User: The target is the molybdopterin synthase sulfur carrier subunit from Strongyloidea.

Target sequence: MGEEVEVRVLFFGKARELMECEEVKTRLPRVLPYEKLKEMIFTQLFEALNCISASCVLAVDLKYANKDEIVKLNPLSEIAVIPPLSGG

Starting minibinder: SSMKEDLRRRIRRLSPERKRQFIGVLLELLREQGMADERVERRRERVEAAPDSELEREGEEVIREL

Co-folded model of the target and the binder:
């Protein structure tokens, strides 16, 4: 249950600009609450994204994730970081 | 915008089944922006029923509304 898995994290729009790449691989716990996943993505692993963390949505394995969900990851998992679409 | 072009590129690179799934994610984004639940679900049904050859067009329509 505490084991980690290497997954792909995909960056769109402003997230791609801040990270300066479309994708990275990172290790994350196989099972974790959605809120913990957001914390790890935006404050622990990819600090450049912290300034947009409140406005970004994460899609896990091509599914929109709700804040109350437990996320389950595997080696083929993809996490899409999608910032808000309005505006500049 | 660079965001919409990133989304288009992603859709283009996915298999048909994965295109349907990703378009579903985009529909949930429209719902969060205020699109009525009924409209979102009608579009979802249309996308699920669409032939594979129409999926890029379906995706583009959703992206334009974002």

Model: All structures and binding outcomes here are computed predictions, not measurements.

User: The first step is D6->S/F22->Y. What happens?

Model: Binder D6 hydrogen-bonds to the target's G13 backbone and forms a salt bridge with R16, while binder F22 rests against target L62. The pair ranks far lower, with no reliable pose. Losing the acid or adding a hydroxyl could be responsible, but their effects cannot be separated.

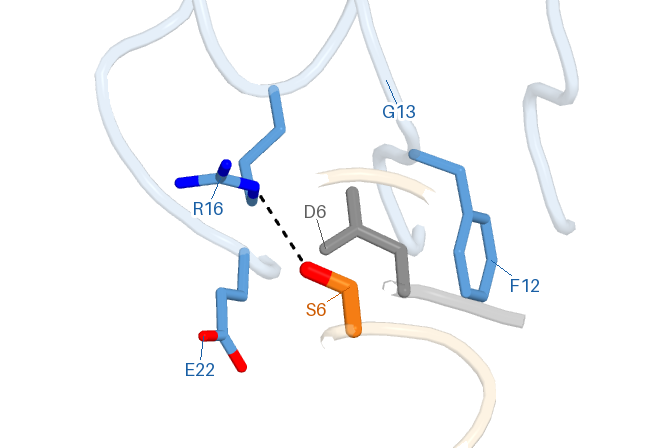
D6->S near target F12, G13, R16 and E22, with the old side chain gray, the new orange and target residues blue. These views use one predicted model apiece and draw its polar contacts as dashes; some don't hold up in repeat predictions, and the text doesn't count them.

User: What about S2->A?

Model: Binder S2 hydrogen-bonds to target E17. The predicted effect is negative. Alanine only grazes target R16 and E17, so the missing hydroxyl probably matters.

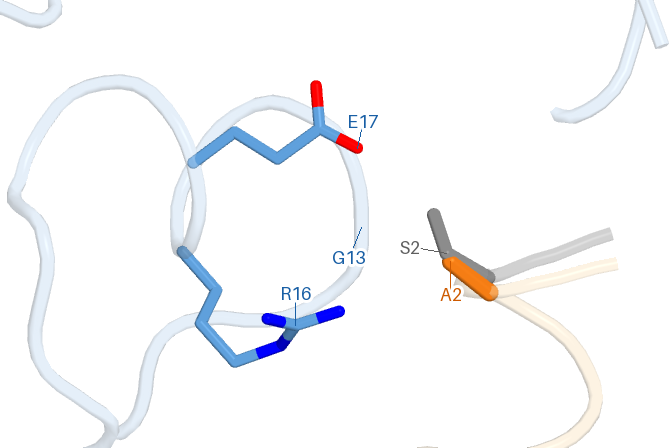
S2->A beside target G13, R16 and E17.

User: And R18->I?

Model: R18, in the binder's second helix, lies against target L62. The modelled interaction gets much weaker, and no convincing placement emerges. A short, branched side chain may lack the reach or charge needed here.

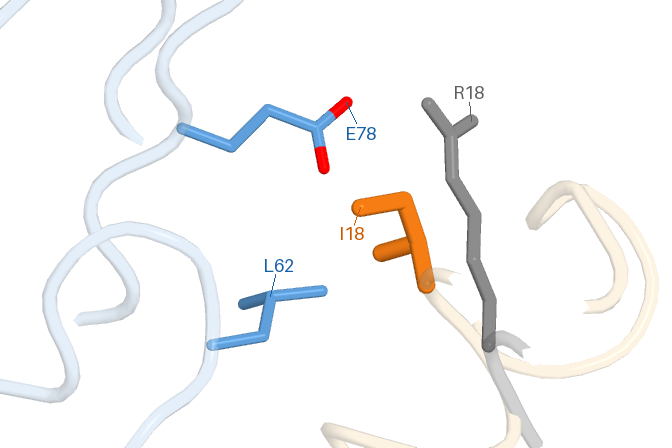
R18->I with target L62 and E78.

User: How does Q21->E fare?

Model: Binder Q21 also touches target L62. This variant ranks lower. Glutamate keeps that contact, so its negative charge may be the problem.

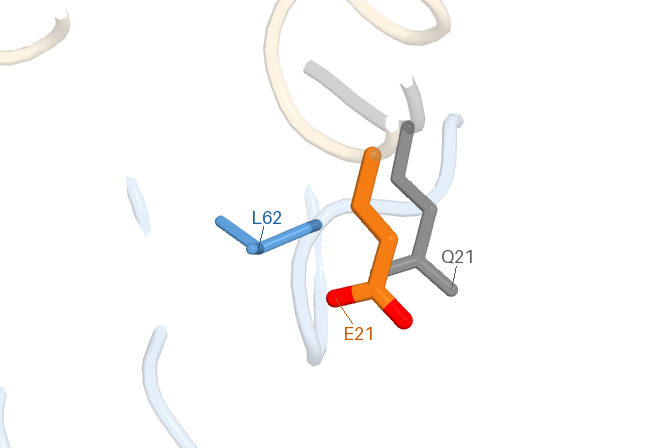
Q21->E beside target L62.

User: What does L7->T do?

Model: L7, in the binder's first helix, meets target F12. The variant is expected to be a weaker binder. Threonine touches target L85 instead, binder M3 trades target F12 and I82 for K14, and binder S2 loses its hydrogen bond. The smaller, polar residue seems to let the helix shift.

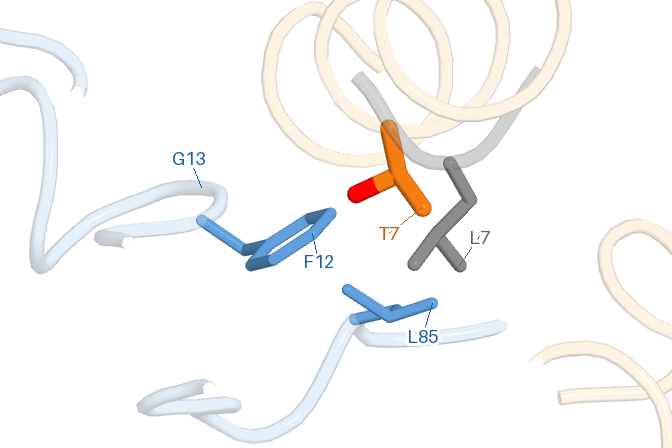
L7->T near target F12, G13 and L85.

User: And Q21->K?

Model: This replaces the glutamine lying against target L62. It ranks higher and becomes the working design. Lysine touches the same residue, so the contacts don't explain the gain, though its longer hydrocarbon stem may suit leucine.

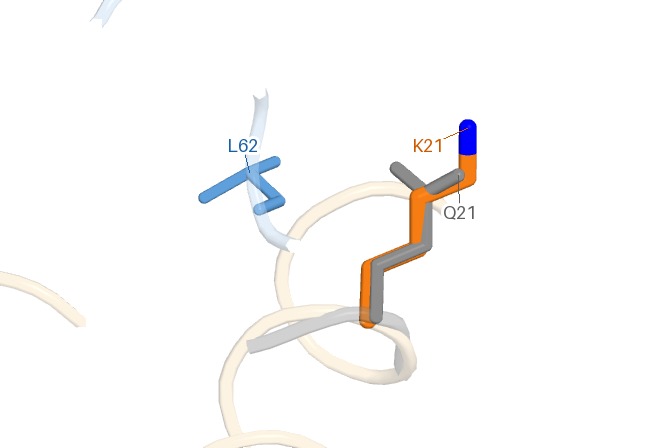
Q21->K beside target L62.

User: What about D6->E?

Model: Binder D6 holds the target's G13 backbone and R16. The predicted effect is strongly negative. Glutamate keeps the salt bridge and touches target F12, but the backbone bond disappears, as does binder R10's salt bridge to target E78. The extra carbon probably spoils a close fit.

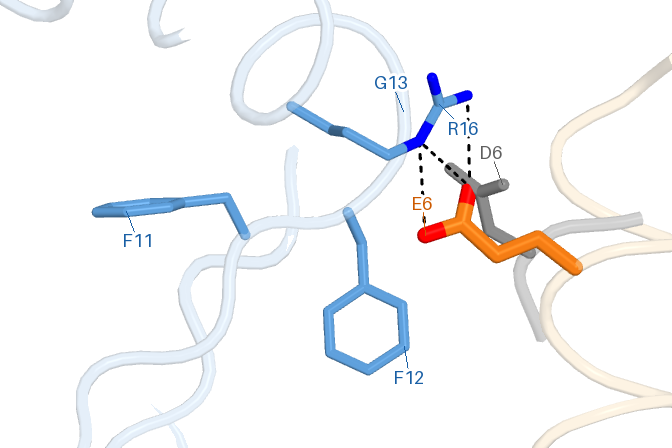
D6->E among target F11, F12, G13 and R16.

User: How about L7->P?

Model: The leucine contacts target F12. With proline the design ranks far lower and has no dependable pose. Proline lacks a backbone amide hydrogen and likely distorts the helix.

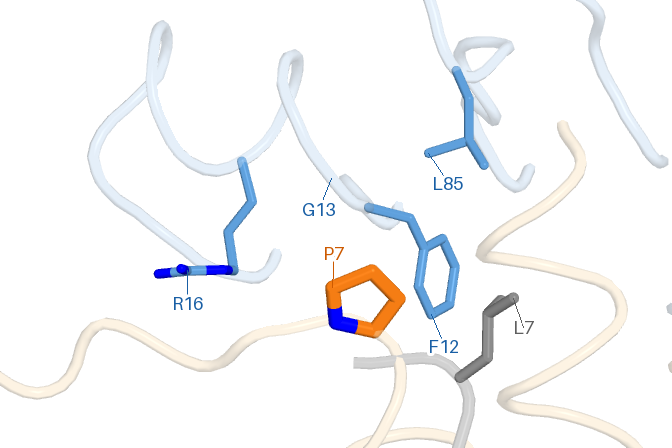
L7->P near target F12, G13, R16 and L85.

User: What comes of K4->Y/F22->R?

Model: Binder K4 has no consistent partner, while binder F22 now touches target F12 and L62. The modelled interaction gets much weaker, leaving the placement uncertain. A charge in that hydrophobic patch is a plausible cause, although neither mutation is isolated.

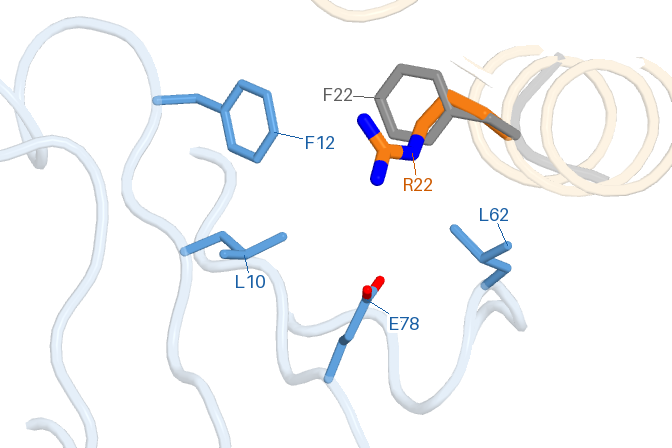
F22->R, overlaid on the earlier design's pose, with target L10, F12, L62 and E78.

User: And R13->Y/E28->I?

Model: Binder R13 forms a salt bridge with target E22, and binder E28 leans on target Y64. Together the mutations rank lower. Isoleucine still meets Y64, but the new tyrosine finds no lasting contact. The lost bridge may be the cost, though either change could contribute.

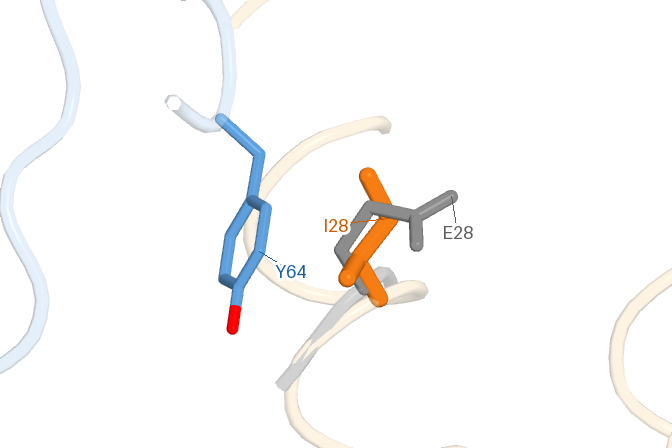
E28->I beside target Y64.

User: What does K4->H do?

Model: Binder K4 makes no stable contact with the target. The ranking is essentially unchanged, and the working design keeps lysine. Histidine only brushes target L85, suggesting a peripheral position, and a hydrogen bond gained between binder E32 and target Y64 brings no clear benefit.

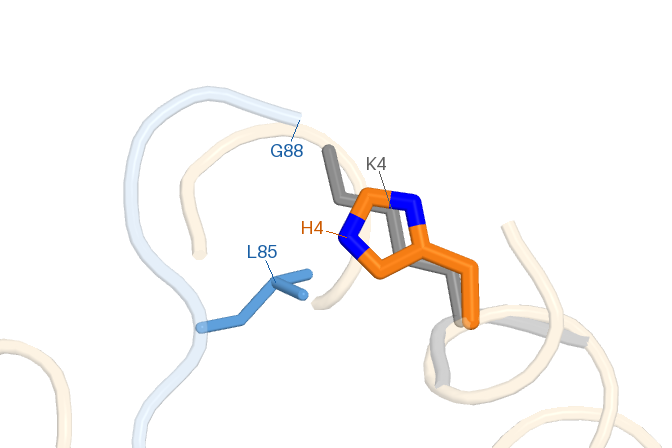
K4->H near target L85 and G88.

User: How does K21->F fare?

Model: Binder K21 rests on target L62. The variant is expected to be a much weaker binder, and its pose is unresolved. The rigid ring may be too bulky here.

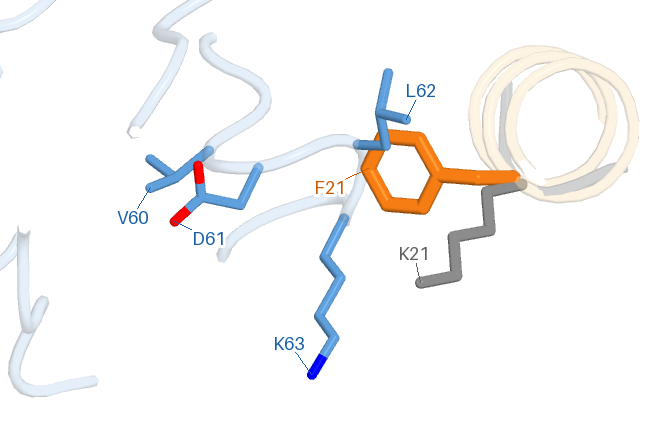
K21->F, overlaid on the earlier design's pose, with target V60, D61, L62 and K63.

User: And K21->I?

Model: Again the lysine against target L62 is replaced. The design ranks far lower, without a trustworthy pose. Isoleucine branches right beside the backbone, which may suit neither the helix nor this contact.

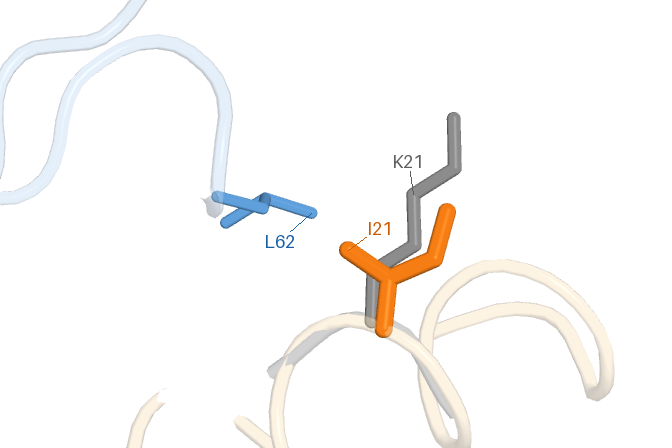
K21->I beside target L62.

User: What about K21->G?

Model: This removes the side chain that meets target L62. The predicted effect is large and negative. Glycine hardly reaches L62, binder M3 loses target I82, and binder R10 loses target E78. Less packing and a floppier helix are likely reasons.

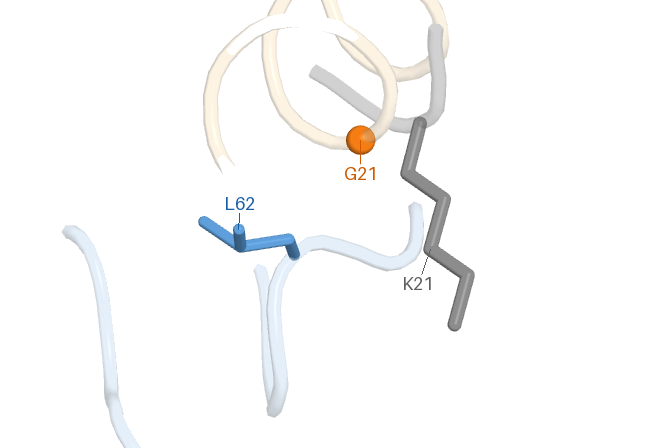
K21->G beside target L62.

User: What happens with M3->L/R10->Y?

Model: Binder M3 sits among target F12, G13, I82, P83 and L85. Binder R10 touches target F12 and pairs with E78, but lies near the target's positive R8. The modelled interaction gets stronger, and both mutations join the working design.

Leucine keeps all of methionine's partners except I82, which binder F22 now touches in place of F12. Tyrosine nestles against target L10, F12 and L62 and hydrogen-bonds to E78. Broader packing and relief of charge repulsion could explain the gain, but neither mutation can be credited alone.

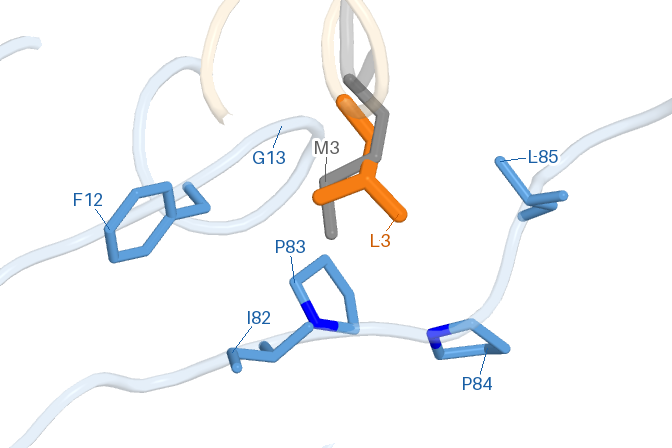
M3->L among target F12, G13, I82, P83, P84 and L85.

User: And L66->E?

Model: L66, at the binder's C terminus, touches target L85. The variant ranks higher and is carried forward. Glutamate has no regular partner, but binder L29 and L30 now meet L85, and binder R9 gains a salt bridge to target E22. Releasing the tail may let the second helix settle against L85.

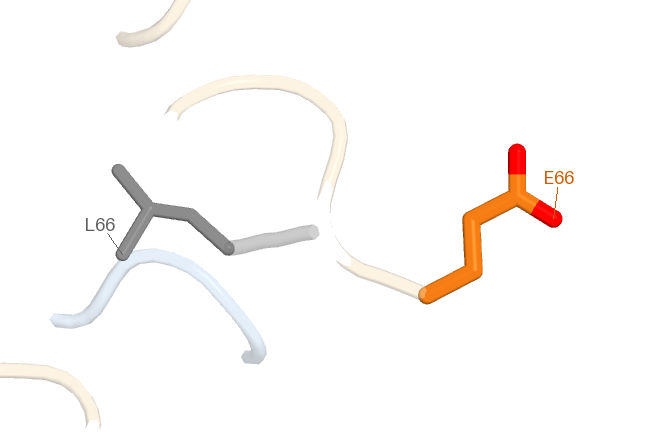
L66->E, with the old binder overlaid on the new pose and no target residue close enough to draw.

User: What does D6->E do in this background?

Model: Binder D6 now touches target F12 as well as holding G13 and R16. The modelled interaction gets weaker. Glutamate keeps both the backbone bond and the salt bridge, but loses F12, and binder R9 parts from target E22. Again the longer acid appears to disturb its neighbours.

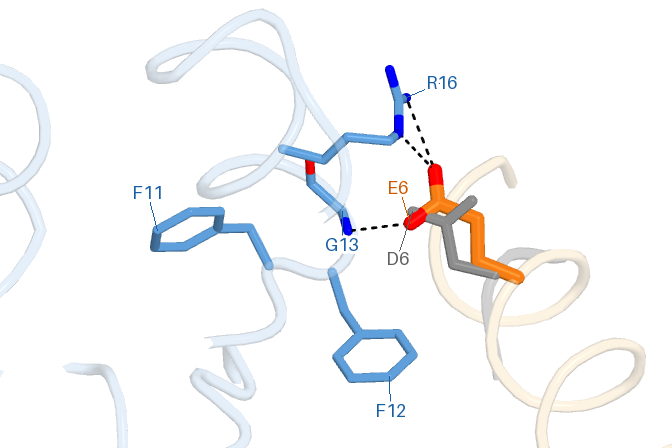
D6->E with target F11, F12, G13 and R16.

User: And K21->L?

Model: Binder K21 still lies against target L62. The two designs rank about equally, so lysine stays. Leucine preserves the contact, suggesting that shape matters more here than positive charge.

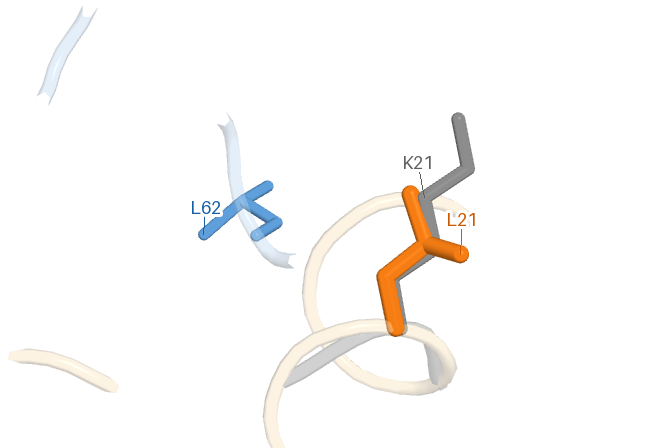
K21->L beside target L62.

User: Which design is best overall?

Model: The working design, carrying M3->L/R10->Y/Q21->K/L66->E, ranks far higher than the start and has a confidently predicted interface.

Its sequence: SSLKEDLRRYIRRLSPERKRKFIGVLLELLREQGMADERVERRRERVEAAPDSELEREGEEVIREE

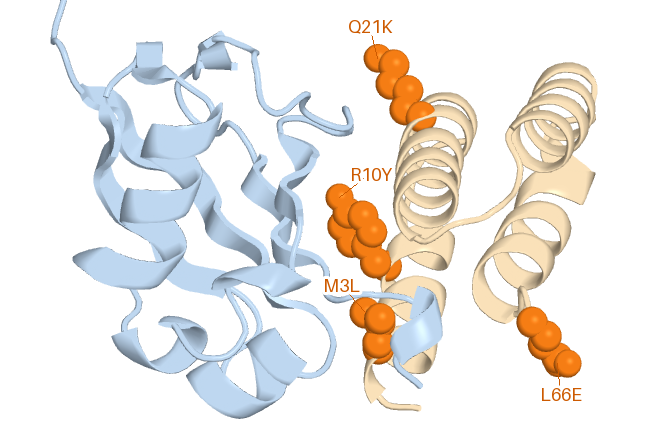
The final complex, with the target pale blue, the binder pale orange and side chains that differ from the start as orange spheres.

User: What does this target want from a binder?

Model: The predictions favor two helices covering the hydrophobic surface around target F12, L62 and L85. On the binder's first helix, that means leucine at 7 and the combination of L3 and Y10. Polar anchors flank them: binder S2's hydroxyl for target E17, the short acid D6 for target G13 and R16, and an arginine within reach of target E22.

On the second helix, they favor binder R18, which in the final model also pairs with target E78, along with binder F22 and lysine or leucine at 21, all against target L62. Binder V25 and E28 meet target Y64. With glutamate at the tail, binder L29 and L30 cover target L85, and binder Q33 hydrogen-bonds to that residue's backbone and to target S86.

At binder position 21, the predictions disfavor glutamate, glycine, phenylalanine and isoleucine. They also argue against threonine or proline at 7, isoleucine at 18, removing the hydroxyl at 2, and lengthening the acid at 6 by even one carbon.